Side-chain substitutions in a minibinder against a bacterial molybdopterin synthase sulfur carrier subunit

The target is the small subunit of bacterial molybdopterin synthase, which delivers sulfur during molybdenum cofactor biosynthesis. The site is a face of strands and loops running toward its C-terminal tail.

Target sequence: MWVKVKFFASLRELMNRADARVELPEGGSVEDVWLAASDGREKPANVLAAVNMEYVDFSAPVRDGDEVAFFPPVTGG

Starting binder sequence: SPDRYGPLSEERIRLIFQSLREAQRRYQDLRRRVIRDGGRDAALREQLRTAAGDLGYSMELVQRLIRRLANQ

The 72-residue binder meets this site with an N-terminal loop and two helices. All structures and effects described here come from computation, not from experiment. Each design is built on, and compared with, the best one so far, called the parent sequence.

The first design changes I to L at position 16, in helix 1, where the isoleucine rests against target Y55. Once leucine is introduced, the predicted interaction strengthens, and the substitution is kept. L16 still contacts Y55, and the backbone of binder R12 gains a hydrogen bond to that tyrosine, although binder Y57 loses its bond to target E67. A small repacking around Y55 may be responsible.

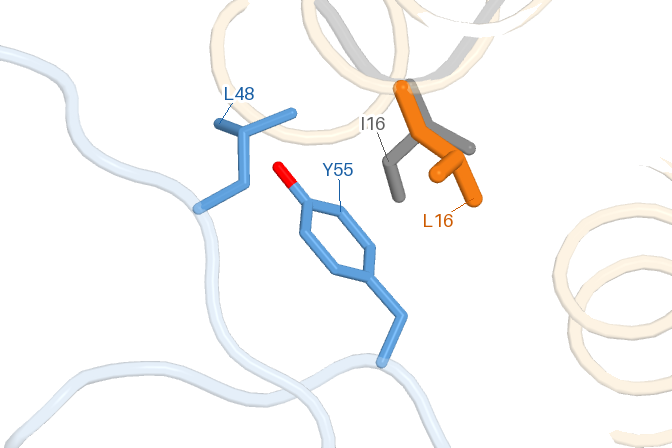
I to L at position 16 beside target L48 and Y55, with the old side chain gray, the new one orange and target residues blue. Each close-up shows one of several predicted models, with close polar atoms joined by dashes; the discussion ignores those that don't recur across predictions.

The next design changes R to I at position 12 of helix 1. This arginine forms a salt bridge with target D57 and, through its backbone, the bond to target Y55. The predicted affinity trails that of the parent sequence by a wide margin, and arginine stays. I12 lies against Y55, but the pose shifts and binder R4 loses its salt bridge to target D66. The cost may reflect this wider rearrangement more than the loss of one charge.

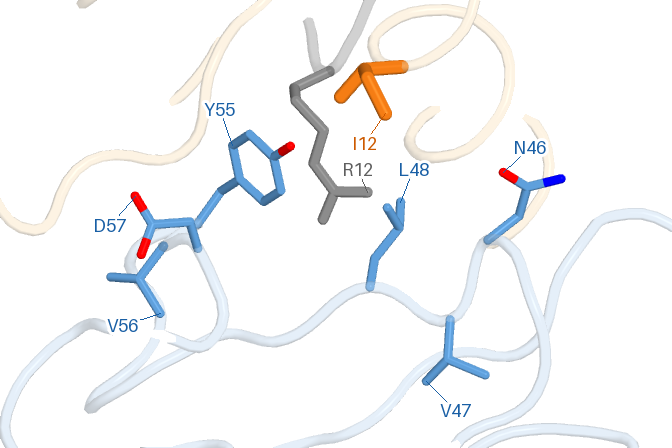
R to I at position 12, with target N46, V47, L48, Y55, V56 and D57.

S to V at position 19 replaces a helix 1 serine that only grazes target L48 and V74. The variant is predicted to bind worse and is dropped. V19 reaches target F71, but binder F5's future site, still occupied by Y5, loses target V51, and binder L8 loses target V56. The branched side chain may nudge helix 1 and the preceding loop out of place.

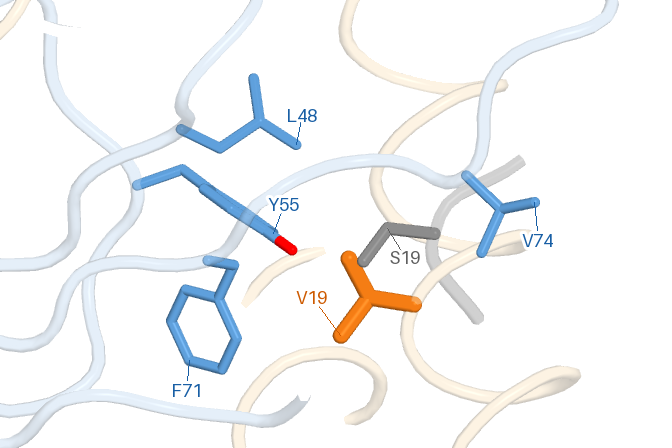
S to V at position 19, with target L48, Y55, F71 and V74.

E to R at position 60 reverses the charge of a helix 2 residue lying against target M53. With arginine in place, the modelled interaction strengthens, and this becomes the parent sequence. R60 keeps the M53 contact, while binder D54 and R64 gain hydrogen bonds to the backbones of target A9 and M53, respectively. A positive charge plausibly suits a surface bearing the acidic E54 and E67, although no new salt bridge appears.

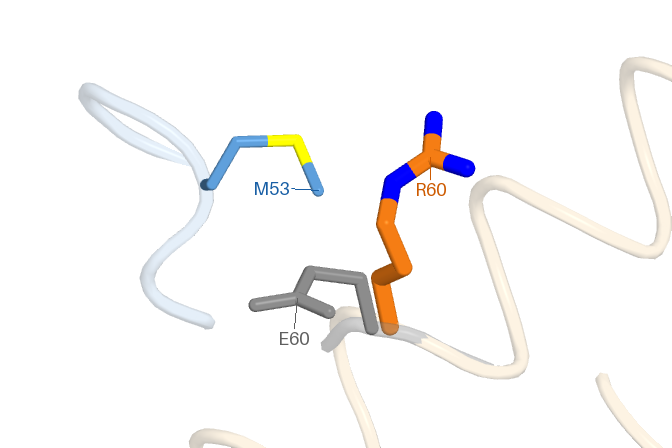
E to R at position 60, with target M53.

Q to R at position 18 alters a helix 1 residue that touches V74 in the target's tail. The expected affinity roughly equals that of the parent sequence, so glutamine stays. R18 also touches V74, suggesting that the aliphatic stem of either side chain suffices.

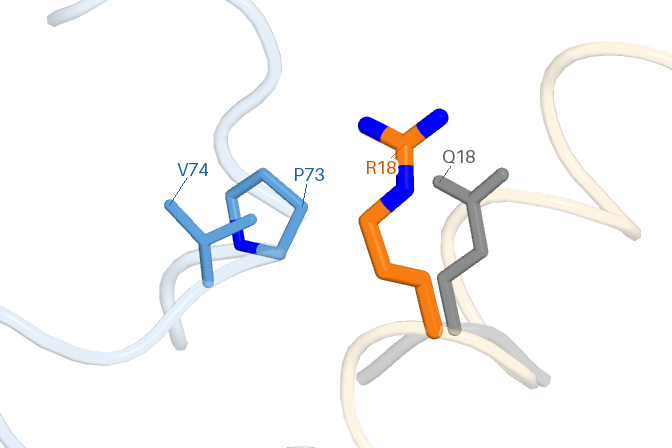
Q to R at position 18, with target P73 and V74.

S to I at position 58 replaces a helix 2 serine with no persistent target contact. This variant is predicted to bind better and is carried forward. I58 reaches target F71, a ring already contacted by binder Y57 and L61. The larger nonpolar side chain probably fills space at the edge of this hydrophobic cluster.

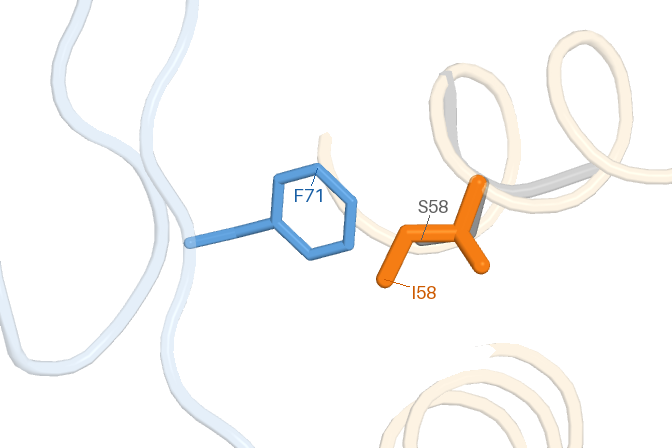
S to I at position 58, with target F71.

The next design combines D to S at position 3, Y to F at position 5 and L to I at position 16. In the binder's loop, D3 has no lasting contact and Y5 lies against target V51, E54 and V56, while L16 touches target Y55 and F71. Once all three are introduced, the computed interaction strengthens, and all are kept. S3 hydrogen-bonds to target E54, F5 adds target A60 to the tyrosine's contacts, and I16 sits against target L48 and Y55. Binder Y57 regains its bond to target E67, while binder R12 loses its bond to Y55. Removing an acid near E54 and a hydroxyl from a largely nonpolar patch could both help, but no single substitution can be credited.

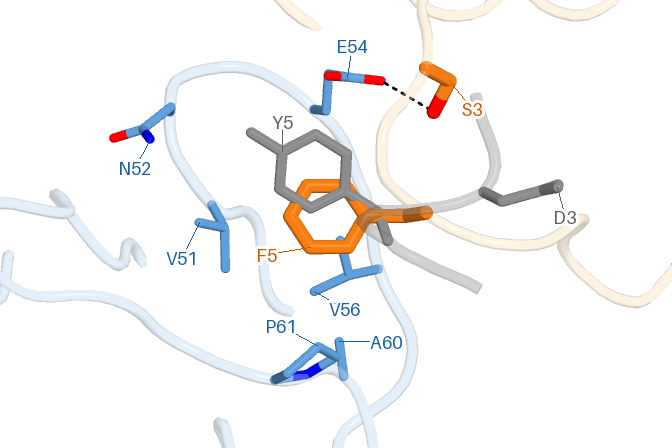
Y to F at position 5 and D to S at position 3, with target V51, N52, E54, V56, A60 and P61.

Another design combines S to N at position 3, I to T at position 16 and E to K at position 22. S3 bonds to target E54, I16 contacts target L48 and Y55, and E22, in helix 1, touches target V74 and bonds to the backbone of target T75. The predicted affinity falls far below that of the parent sequence, and none is kept. N3 makes no stable contact, T16 retains only Y55, and K22 keeps V74 but bonds to the backbone of target P73 instead. The lost E54 bond, the smaller and more polar residue at 16, and the charge reversal could each contribute.

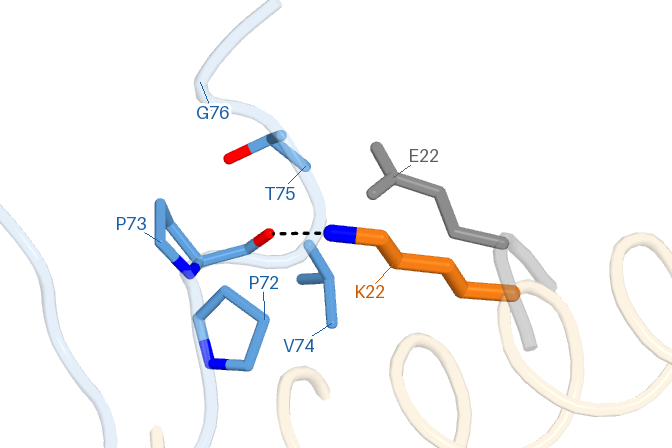
E to K at position 22, with target P72, P73, V74, T75 and G76.

Q to R at position 18 is tried on the current parent sequence, where glutamine still touches target V74. The variant shows no clear predicted gain or loss and is not retained. Arginine again keeps the V74 contact without finding a partner for its charge.

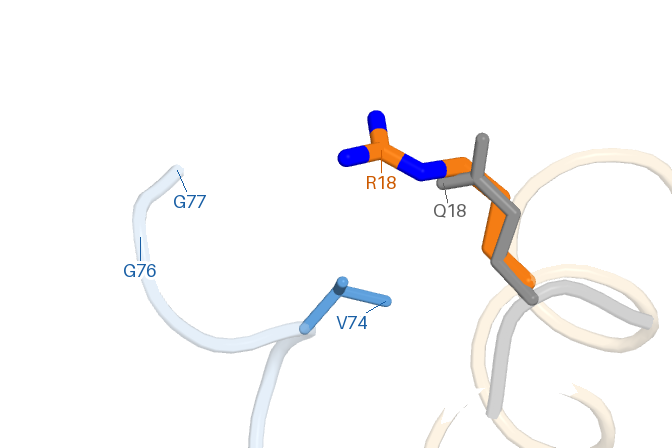
Q to R at position 18, with target V74, G76 and G77.

R to I at position 12 is also revisited, with the arginine's salt bridge to target D57 now its only steady contact. With isoleucine introduced, the modelled interaction persists essentially unaltered, and arginine stays. I12 rests against D57, and the pose holds. The salt bridge thus seems dispensable here, perhaps because the intervening substitutions secure the binder elsewhere.

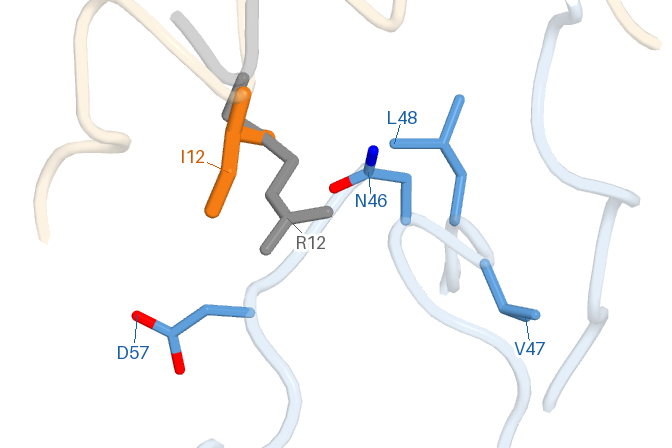
R to I at position 12, with target N46, V47, L48 and D57.

Q to E at position 18 places an acid where glutamine meets target V74. The computed affinity about matches that of the parent sequence, which is unchanged. E18 preserves the contact. Since neutral, positive and negative residues fare alike, charge appears to matter little here.

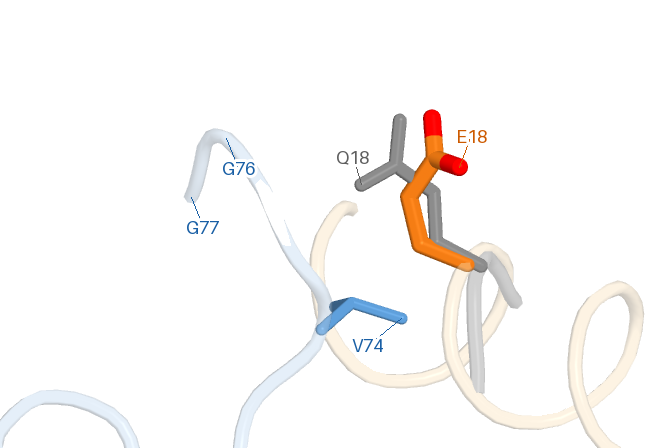
Q to E at position 18, with target V74, G76 and G77.

I to Y at position 16 puts an aromatic ring where isoleucine meets target L48 and Y55. This variant is predicted to bind worse and is discarded. Y16 touches both residues, but binder L8 loses target V56 and binder L15 loses target N46. The ring is probably too bulky for a space that accommodates leucine or isoleucine.

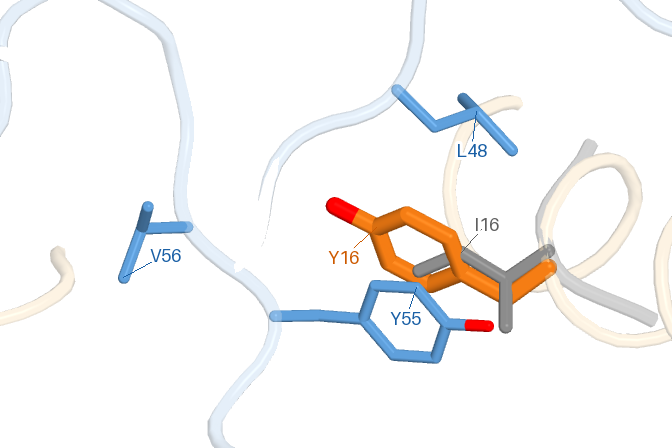
I to Y at position 16, with target L48, Y55 and V56.

The next design joins R to A at position 4, R to V at position 14 and E to R at position 22. Loop residue R4 forms a salt bridge with target D66, bonds to the backbone of target P61 and lies against the like-charged target R63. R14, in helix 1, has no regular contact, and E22 engages target V74 and T75. Once these are introduced, the predicted interaction weakens, and the set is rejected. A4 and V14 make no lasting contact, and binder S3 loses its bond to target E54. R22, like the earlier lysine, keeps V74 but trades the T75 bond for one to the backbone of target P73. A loosened N-terminal loop is a plausible cause, but the effects cannot be separated.

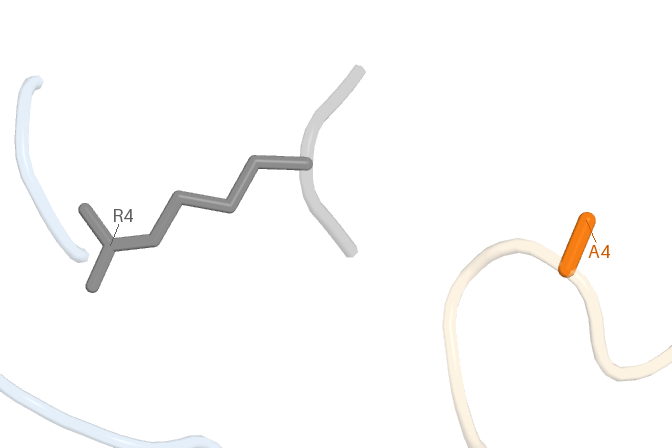
R to A at position 4, with the old binder laid onto the new pose and no target residue near enough to draw.

T to S at position 50 trims a helix 2 residue that just brushes target R12. The expected affinity is level with that of the parent sequence, and threonine stays. S50 hydrogen-bonds to that arginine, but such a peripheral bond may do little more than replace one to water.

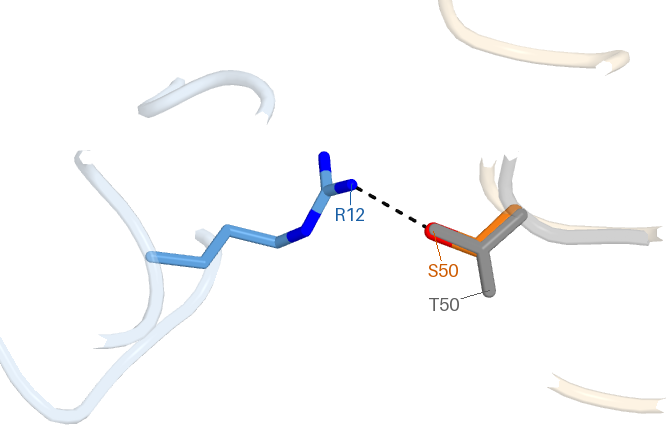
T to S at position 50, with target R12.

R to Q at position 33 removes a charge from a helix 1 position with no sustained target contact. The variant brings no evident predicted gain or loss and is set aside. Q33 makes no contact either, consistent with a position outside the interface.

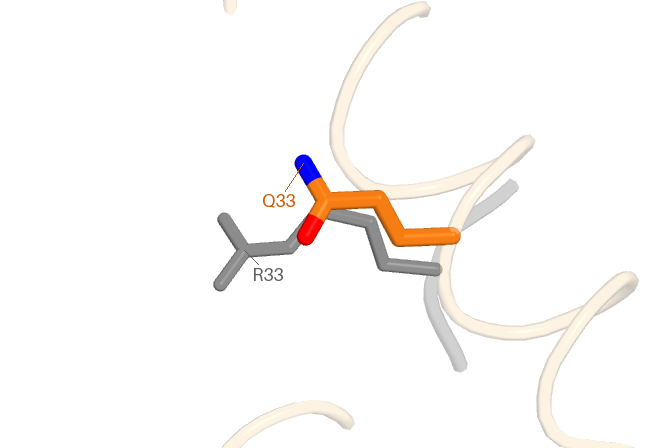
R to Q at position 33, with no target residue near enough to draw.

R to M at position 68 replaces a helix 2 arginine that forms a salt bridge with target E54 and bonds to the backbone of target Y55. With methionine in place, the computed interaction remains much the same, and arginine stays. M68 lies against E54 without either polar bond. Nonpolar contact may compensate, or those bonds may contribute little.

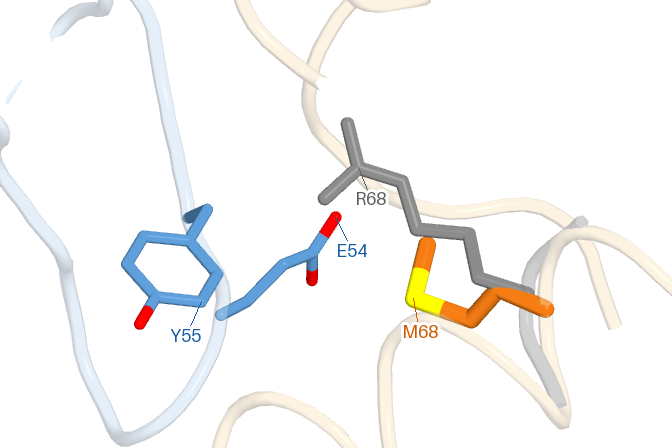
R to M at position 68, with target E54 and Y55.

L to Q at position 15 alters a helix 1 residue resting against target N46. The predicted affinity approximately equals that of the parent sequence, so leucine stays. Q15 keeps the contact and adds a hydrogen bond to N46, whose benefit may be offset by the cost of desolvating an amide.

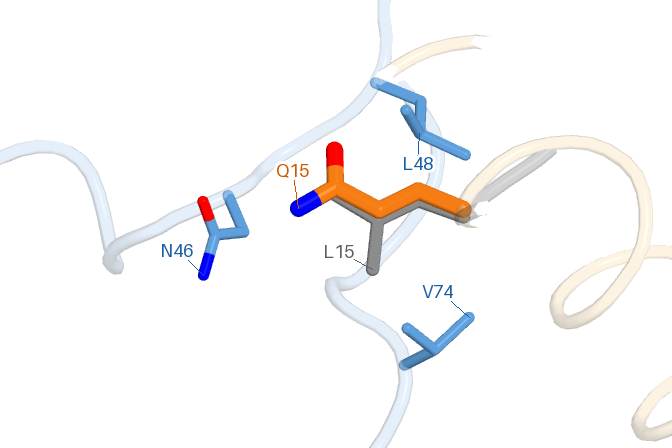
L to Q at position 15, with target N46, L48 and V74.

The best design overall is the one formed by the combined substitutions at positions 3, 5 and 16. It differs from the start by D to S at position 3, Y to F at position 5, S to I at position 58 and E to R at position 60, with position 16 back to isoleucine. It is predicted to bind far better than the starting binder, and its interface is modelled with confidence.

Final binder sequence: SPSRFGPLSEERIRLIFQSLREAQRRYQDLRRRVIRDGGRDAALREQLRTAAGDLGYIMRLVQRLIRRLANQ

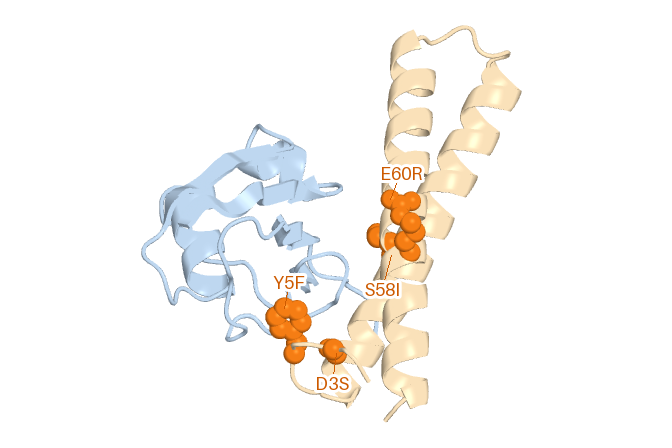
The whole final complex, with the target pale blue, the binder pale orange and side chains that differ from the start as orange spheres.

The predictions favor a binder that covers the target's hydrophobic face, formed by F8, A50, M53, Y55, A69 and F71. Binder Y57 and L61, neither of them varied, carry much of this contact, supported by a nonpolar isoleucine at position 58. Position 16 suits a medium aliphatic side chain against target Y55. Arginine is preferred to glutamate at position 60, although it has no steady contact in the final model. In the loop, the favored combination is a small hydrogen-bond donor at position 3 for target E54, arginine at 4 for target D66, and phenylalanine at 5 for target V51, V56 and A60, though none was tested alone.

The predictions argue against tyrosine at position 16 and valine at 19, and more tentatively against threonine at 16 or a basic residue at 22, which appeared only in combinations. Arginine is the safer choice at position 12, where the effect of isoleucine depends on the surrounding sequence. Positions 15, 18, 33, 50 and 68 tolerate the substitutions tried, and an extra hydrogen bond at 15 or 50 brings no clear predicted benefit.